# Nanobody substitutions at the surface of RsfS

The nanobody covers a patch of the bacterial ribosomal silencing factor RsfS where strands and helices expose aromatic and aliphatic side chains, bordered by loops rich in acidic residues. Nothing here has been tested in an assay: the structures and all effects on binding are a model's predictions.

Target sequence: MAVTPFELARIAAVAADDKKAKDILVLDLSDQTDVCDYFVICTGDNARMADSIVDEIREKIRKNTGLSPLSTEGREGLKWILVDYGSVVVHVFQPEVRDYYRLERLWEDAPRVDVGLEA

Starting nanobody: EVQLVESGGGLVQPGGSLTLSCAASGFTLSEYVTAWYRQAPGKKRELVAGVLPNGITGYMDSVKGRFTISRDNAKNSVYLQMNSLRAEDTAVYYCAAFDINDPDLDYWGQGTLVTVSS

Structure prediction before any mutation:
Amino acid sequence: MAVTPFELARIAAVAADDKKAKDILVLDLSDQTDVCDYFVICTGDNARMADSIVDEIREKIRKNTGLSPLSTEGREGLKWILVDYGSVVVHVFQPEVRDYYRLERLWEDAPRVDVGLEA
Amino acid sequence: EVQLVESGGGLVQPGGSLTLSCAASGFTLSEYVTAWYRQAPGKKRELVAGVLPNGITGYMDSVKGRFTISRDNAKNSVYLQMNSLRAEDTAVYYCAAFDINDPDLDYWGQGTLVTVSS
């Protein structure tokens, strides 16, 4: 079954939410870059939580779509993990790194996407 | 020895252009998140533009459409092409790189001054 980039981003965001990730943000980058269509950004409070979020995202995406990441960066440190699925790039931060560099602000004007997460 | 060295700053008239360069040594720049920051006198240092290891670029709203960040992996360098410069772009520009695997370990250049003055 082919999956759309939107549905892939949604699966990632829902998986992150299931593991209690904070500040989950889905950005539509399709008008910003040709490299990917969506960012999924979230925060895990510590290394254990960040690792658990990544594992859940990978498991849910594999289970529902059969896809594996093209690459994963930051798994050794677990303070900022970047999981690249091509059309969707997932960022899992610990809070200090997210707050210090504020890199999501580089795409601040990208449309925010409602993927149906609970309020 | 790990080092970032900026160059290309100078005095330019409003509407003009400059290219800033940042050369890295002692590490492979494409494995790091690279960003340009700037600091005007009496102000906090602010993010300008960045490039992720996978090549995705991003810009703050104040420079979008005027500035372009690029990375040349063969030269282990990152560039900031600045066009349509304005007086409010006057600042010391810093190149920074940080390792996703140890984000507390970051590297900063010494800064290069850009002055936009009529």

Numbering is sequential along each chain and follows no antibody scheme. At the start, CDR3 lies against target Trp80, Tyr101 and the loop around Gly74, while CDR2 and the nearby framework meet target Phe39, Leu106 and Trp107. Each round makes substitutions in the running best nanobody and is judged against it.

## The CDR loops around target Trp80

Round 1 changes isoleucine 100 to leucine in CDR3, where the isoleucine rests against target Glu73, Gly74 and Trp80. The modelled interface improves, and the variant becomes the running best. Leucine keeps the Glu73 and Trp80 contacts, and binder Leu52 now reaches target Leu82. The two side chains are the same size, so moving the branch away from the backbone probably gives a better fit.

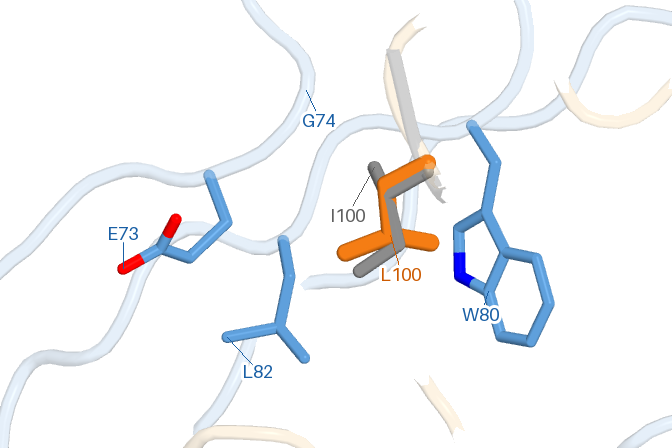
Isoleucine 100 to leucine, with the old side chain gray, the new one orange, and target Glu73, Gly74, Trp80 and Leu82 blue. These views use one predicted model apiece and draw its polar contacts as dashes; only those that persist from model to model count as bonds in the text.

Round 2 combines valine 33 to tyrosine in CDR1 with glycine 50 to proline and proline 53 to glycine in CDR2. The valine sits on target Trp80, while the glycine and proline graze target Leu106 and Leu82, respectively. The set is predicted to destabilize the complex greatly and is dropped. No reliable binding arrangement emerges. Crowding at Trp80 or a distorted CDR2 backbone could be responsible.

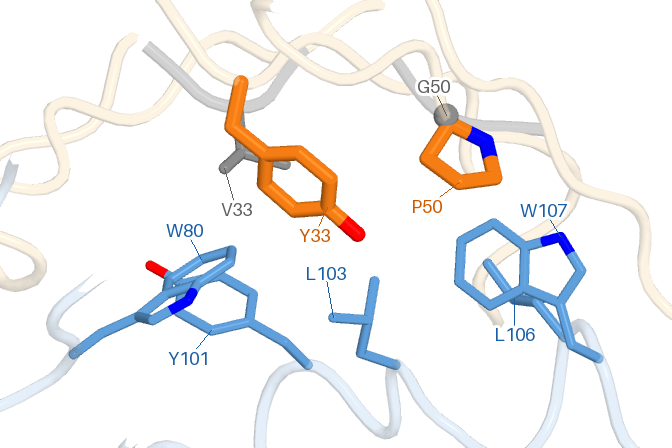
Valine 33 to tyrosine and glycine 50 to proline, with target Trp80, Tyr101, Leu106 and Trp107.

Round 3 pairs leucine 100 to isoleucine with asparagine 101 to glutamine. The leucine touches target Glu73 and Trp80; the asparagine lies against target Gly74 and Glu76, hydrogen bonding to the latter's backbone. The modelled interface deteriorates, so neither is kept. Both new residues preserve these contacts, but binder Leu52 loses target Phe39 and Leu82. Given round 1, isoleucine plausibly bears part of the cost.

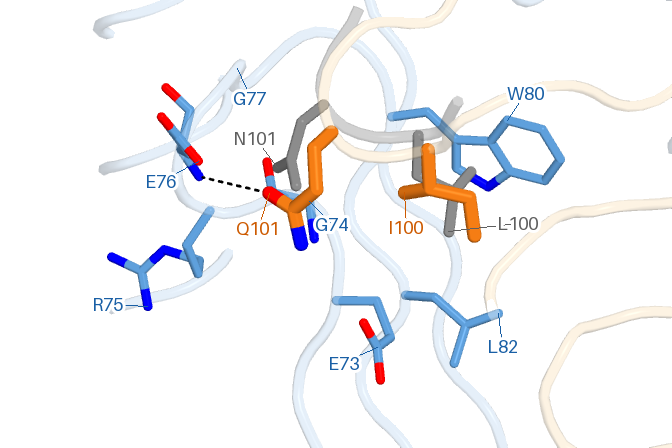
Leucine 100 to isoleucine and asparagine 101 to glutamine, with target Glu73 through Gly77 and Trp80.

## CDR2 along target Leu106 and Trp107

Round 4 takes isoleucine 56 to tyrosine and glycine 58 to phenylalanine. The isoleucine nestles among target Val35, Cys36, Phe39 and Trp107, and the glycine skims target Leu106 and Trp107. The pair is predicted to destabilize the complex and is discarded. Tyrosine meets target Leu29, Thr33 and Phe39, and phenylalanine meets Leu106, but binder Thr57 and Tyr59 lose their backbone hydrogen bonds to the target. The added bulk seems to displace CDR2.

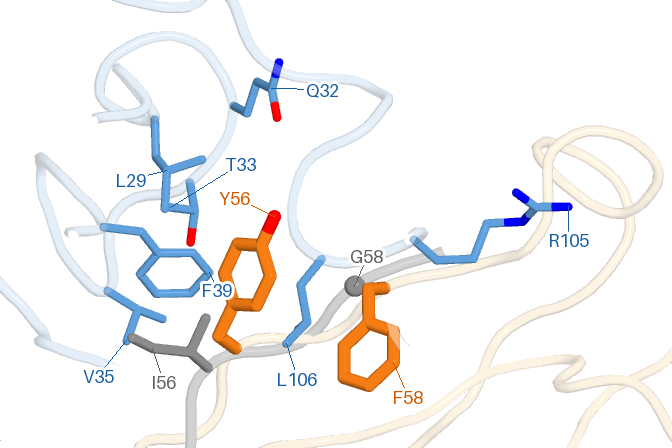
Isoleucine 56 to tyrosine and glycine 58 to phenylalanine, with target Leu29, Thr33, Phe39 and Leu106.

Round 5 changes tyrosine 59 to leucine, at a residue whose backbone hydrogen bonds to that of target Leu106. The modelled interface is about as good as before, and tyrosine stays. Leucine only brushes Leu106, without the bond. Binder Asp61 also moves away from the like charge of target Glu108, which may offset that loss.

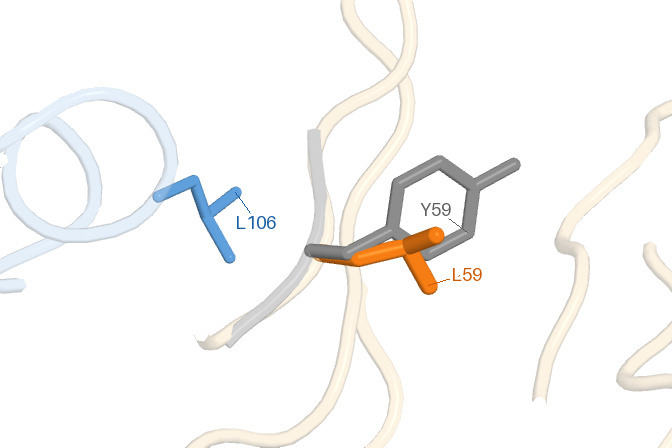
Tyrosine 59 to leucine beside target Leu106.

## The central patch from target Leu82 to Tyr101

Round 6 makes two CDR3 substitutions, phenylalanine 98 to isoleucine and proline 103 to valine. In the running best, the phenylalanine contacts target Tyr101 and the proline contacts target Lys79. Together they are predicted to stabilize the complex, and both carry forward. Isoleucine retains Tyr101, valine adds target Val97 and a backbone hydrogen bond to Tyr101, and binder Leu100 reaches target Leu82. CDR3 appears to sit more snugly, though neither substitution can be credited alone.

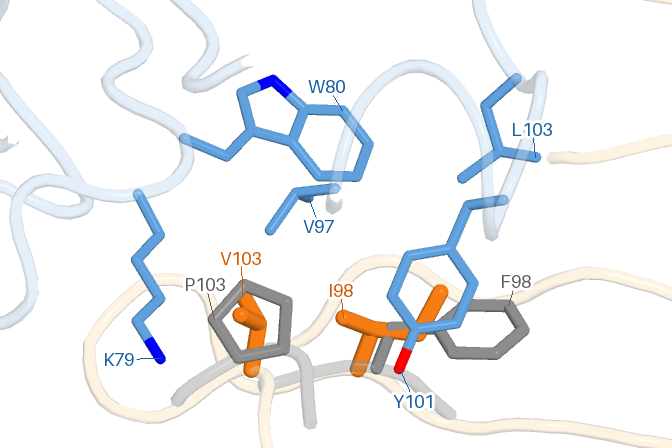
Phenylalanine 98 to isoleucine and proline 103 to valine, with target Lys79, Trp80, Val97 and Tyr101.

Round 7 tries threonine 57 to serine with leucine 100 to glutamate. The threonine's backbone bonds to target Trp107, and the leucine lies on target Glu73, Trp80 and Leu82. The modelled interface deteriorates sharply, leaving the running best in place. Serine keeps the bond and glutamate still touches Trp80 and Leu82, but binder Asn101 trades its bonds to the backbone of target Arg75 and Glu76 for one to Glu73. A likely cost is placing a carboxylate on a hydrophobic patch beside an acidic residue.

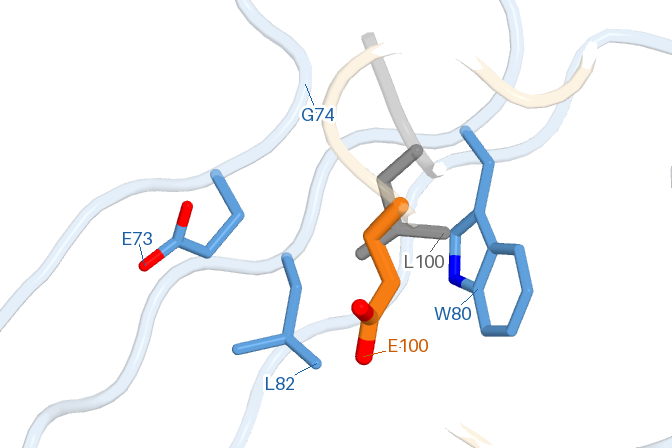
Leucine 100 to glutamate, with target Glu73, Gly74, Trp80 and Leu82.

Round 8 changes proline 53 to isoleucine in CDR2, where the proline makes only glancing contact with target Leu82. Predicted stability is essentially unchanged, and proline remains. Isoleucine reaches target Glu73, but resting a hydrocarbon against this charged residue apparently adds little.

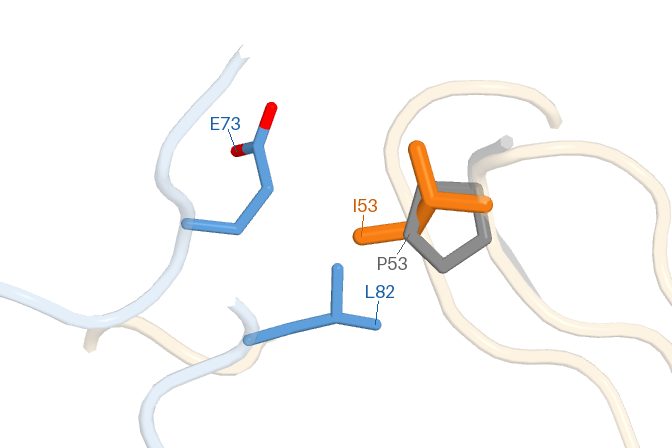
Proline 53 to isoleucine near target Glu73 and Leu82.

Round 9 combines glycine 58 to tyrosine with leucine 100 to tyrosine. The glycine lightly touches target Leu106 and Trp107, while the leucine covers target Glu73, Trp80 and Leu82. The combination is predicted to destabilize the complex severely and is set aside. The nanobody cannot be placed with confidence, so it is only an inference that one or both rings lack room.

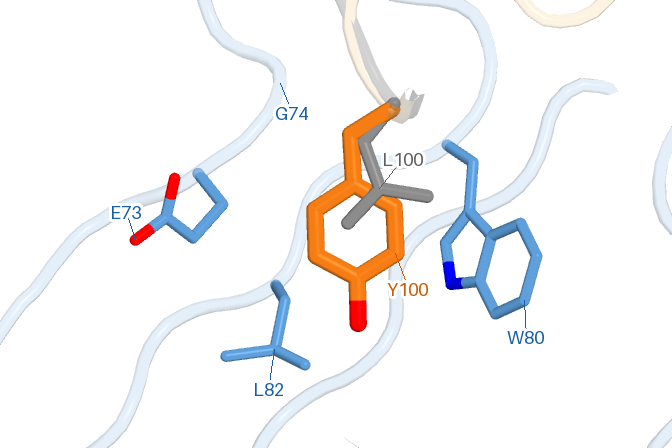
Leucine 100 to tyrosine, with target Glu73, Gly74, Trp80 and Leu82.

Round 10 takes glycine 58 to tryptophan and valine 103 to lysine. The glycine borders target Leu106 and Trp107; the valine contacts target Lys79 and Val97 and bonds through its backbone to target Tyr101. The modelled interface deteriorates greatly, and neither is retained. Again there is no dependable structure. Tryptophan may crowd the target helix, and lysine may be repelled by Lys79.

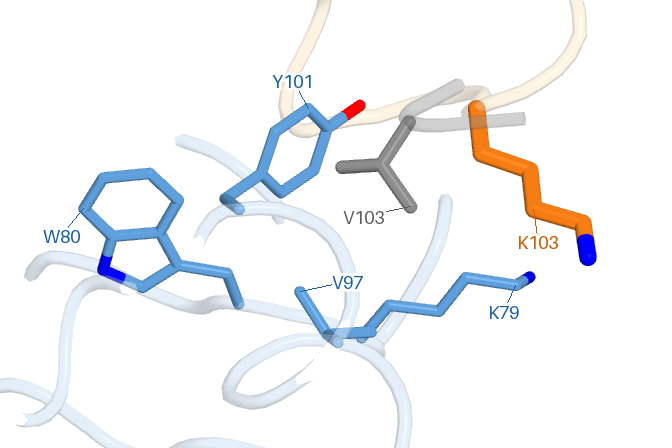
Valine 103 to lysine, with target Lys79, Trp80, Val97 and Tyr101.

Round 11 changes isoleucine 98 to leucine, leucine 100 to tyrosine and aspartate 106 to lysine. Binder Ile98 and Asp106 touch target Tyr101, the aspartate with a hydrogen bond, and binder Leu100 meets target Glu73, Trp80 and Leu82. The trio is predicted to destabilize the complex and is dropped. Positions 98 and 100 keep their partners, while lysine lies against target Tyr100 and Tyr101 without the bond. Binder Asn101 also loses contacts with target Gly74 and Arg75, so lost hydrogen bonding may contribute.

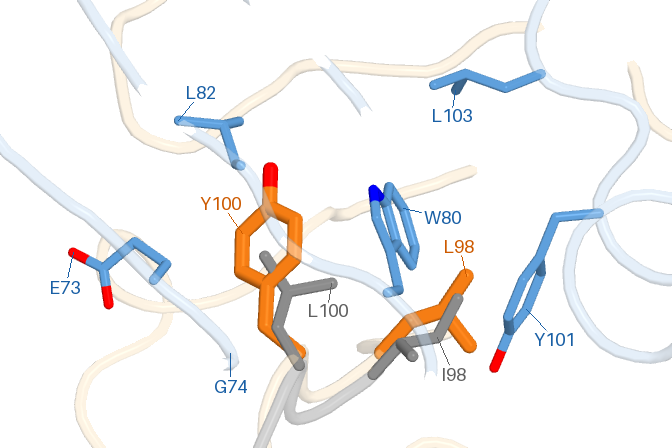
Isoleucine 98 to leucine and leucine 100 to tyrosine, with target Glu73, Trp80, Leu82 and Tyr101.

## The acidic loops and polar rim

Round 12 changes asparagine 101 to glutamate. The asparagine hydrogen bonds to the backbone of target Gly74, Arg75 and Glu76. The modelled interface holds level, and asparagine stays. Glutamate keeps those bonds and adds one to target Gly77, but its charge sits near target Glu73 and Glu76, so repulsion may cancel the gain.

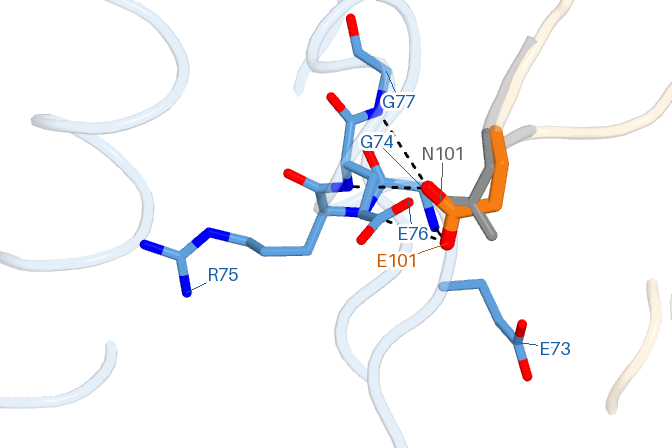
Asparagine 101 to glutamate beside target Glu73 through Gly77.

Round 13 pairs asparagine 54 to aspartate with tyrosine 59 to arginine in CDR2. The asparagine hydrogen bonds to target Asp84, and the tyrosine shares a backbone bond with target Leu106. Predicted stability hardly moves, and neither is adopted. Arginine preserves the backbone bond and forms a salt bridge with target Asp109, whereas aspartate puts a like charge beside Asp84 in place of a hydrogen bond. The effects may balance.

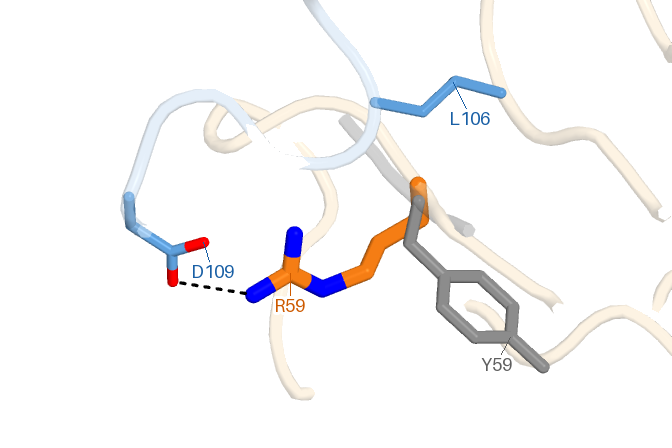
Tyrosine 59 to arginine, with target Leu106 and Asp109.

Round 14 takes aspartate 106 to threonine, at a CDR3 residue that touches and hydrogen bonds to target Tyr101. The modelled interface neither improves nor deteriorates appreciably, so aspartate remains. Threonine makes the same contacts, suggesting that the position needs no negative charge.

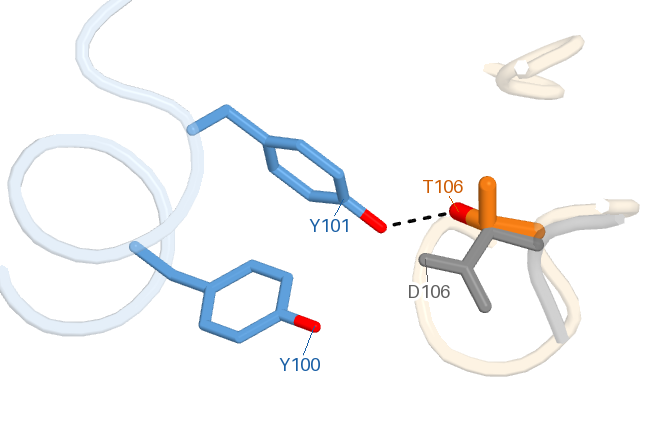
Aspartate 106 to threonine beside target Tyr100 and Tyr101.

Round 15 combines threonine 34 to methionine, asparagine 101 to aspartate and aspartate 106 to threonine. Binder Thr34 has no persistent target contact, Asn101 bonds to the backbone of target Gly74 through Glu76, and Asp106 bonds to target Tyr101. The complex is predicted to be about as stable, and the running best stands. Methionine finds no steady partner, threonine keeps the Tyr101 bond, and aspartate bonds to target Gly74, Glu76 and Gly77. These polar groups seem roughly interchangeable here.

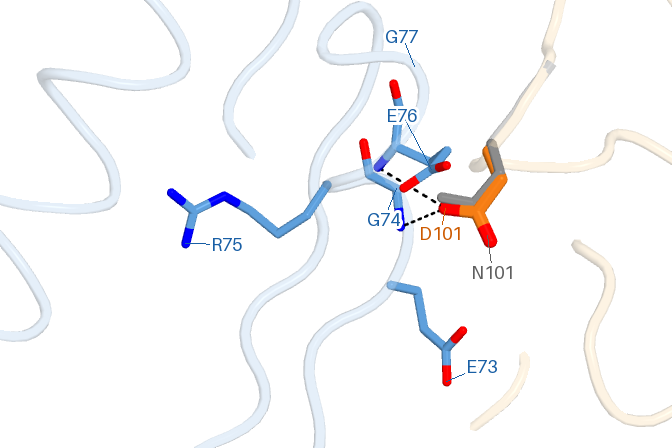
Asparagine 101 to aspartate beside target Glu73 through Gly77.

## CDR3 near target Lys79, and the neighbouring loops

Round 16 changes proline 53 to isoleucine, tyrosine 59 to phenylalanine and valine 103 to proline. The old proline grazes target Leu82, the tyrosine bonds to the backbone of target Leu106, and the valine contacts target Lys79, Val97 and Tyr101. The modelled interface improves, and all three enter the running best. Isoleucine meets target Glu73, positions 59 and 103 keep their contacts, and binder Lys64 settles against target Asp109. Since the isoleucine alone is neutral in round 8, these contacts do not readily explain the gain; proline may help by stiffening CDR3.

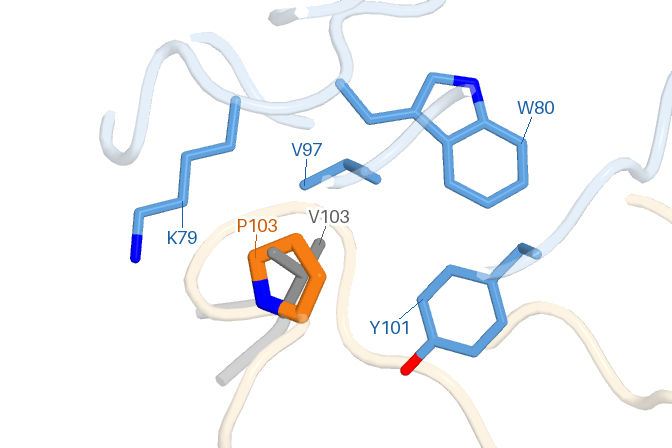
Valine 103 to proline, with target Lys79, Trp80, Val97 and Tyr101.

Round 17 changes tyrosine 32 to arginine, at a CDR1 position with no consistent target contact. The substitution is predicted to stabilize the complex and is kept. Arginine has no steady target partner either, but CDR3 rearranges. Binder Leu100 gains a backbone-to-backbone bond with target Trp80, binder Asp102 replaces Asp104 in the salt bridge to target Lys79, and binder Pro103 loses its Lys79 contact and its bond to target Tyr101. The benefit is probably indirect, through loop shape.

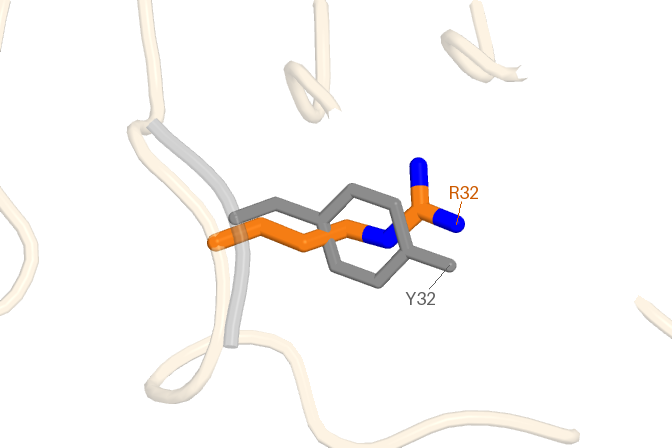
Tyrosine 32 to arginine, with no target residue close enough to draw.

Round 18 pairs phenylalanine 59 to leucine with aspartate 106 to leucine. The phenylalanine shares a backbone bond with target Leu106, and the aspartate hydrogen bonds to target Tyr101. The modelled interface deteriorates steeply, and the pair is discarded. Both bonds disappear, as does the one between binder Leu100 and target Trp80, although the leucine at 106 touches target Tyr100 and Tyr101. Leucine at 59 is tolerated in round 5, which points tentatively to position 106 or to the combination.

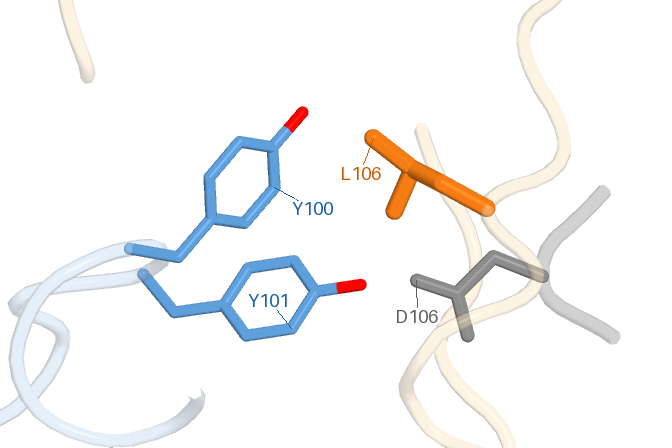
Aspartate 106 to leucine beside target Tyr100 and Tyr101.

Round 19 combines threonine 28 to proline, asparagine 101 to aspartate and proline 103 to valine. Binder Thr28 has no steady contact, Asn101 engages target Gly74, Glu76 and Gly77, and Pro103 rests on target Tyr100 and Tyr101. The set is predicted to destabilize the complex and is not kept. The new proline stays clear of the target, aspartate bonds to the loop backbone near the like charge of Glu76, and valine contacts target Lys79, Val97 and Tyr101. The Trp80 backbone bond and the salt bridge gained in round 17 are lost, which may explain the decline.

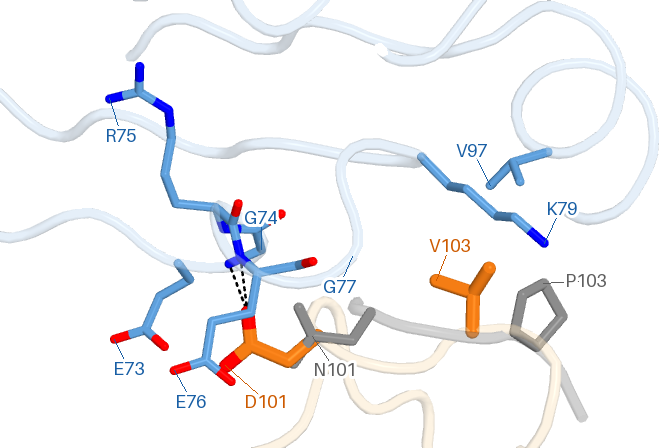
Asparagine 101 to aspartate and proline 103 to valine, with target Gly74, Glu76, Lys79 and Val97.

## The whole interface

The best design overall comes from round 17. It differs from the start by Arg32, Ile53, Phe59, Ile98 and Leu100, and its confidently modelled complex is predicted to be far more stable.

Final nanobody: EVQLVESGGGLVQPGGSLTLSCAASGFTLSERVTAWYRQAPGKKRELVAGVLINGITGFMDSVKGRFTISRDNAKNSVYLQMNSLRAEDTAVYYCAAIDLNDPDLDYWGQGTLVTVSS

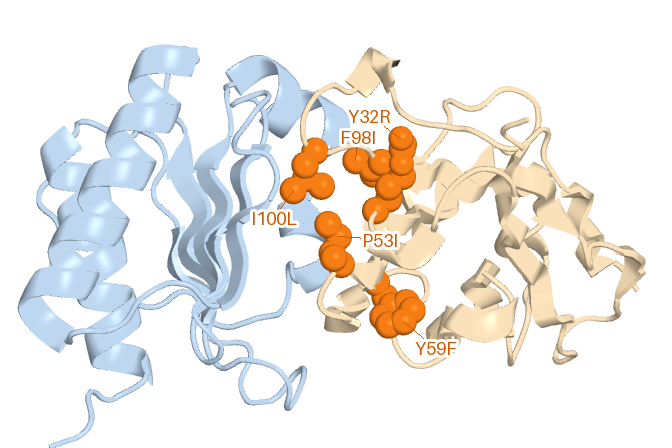
The final complex, with the target pale blue, the binder pale orange and side chains that differ from the start as orange spheres.

The predictions favor aliphatic side chains over the target's aromatic centre: leucine at binder position 100 against target Trp80 and Leu82, accompanied by Val33 and Ile98. Along CDR2 they favor Ile56 against target Phe39 and Trp107, glycine at 58, and backbone bonds from positions 57 and 59 to the target helix.

At the rim, they favor hydrogen bonding side chains at binder position 101, facing the target's loop backbone, and at 106, where aspartate or threonine suits target Tyr101. Binder Arg32 appears to help indirectly, while the choice of proline or valine at 103 may depend on the other substitutions.

The predictions argue against aromatic bulk at binder position 58, glutamate or tyrosine at 100, lysine at 103, and leucine or lysine at 106. Each of these appears only alongside other substitutions, so its individual cost remains uncertain.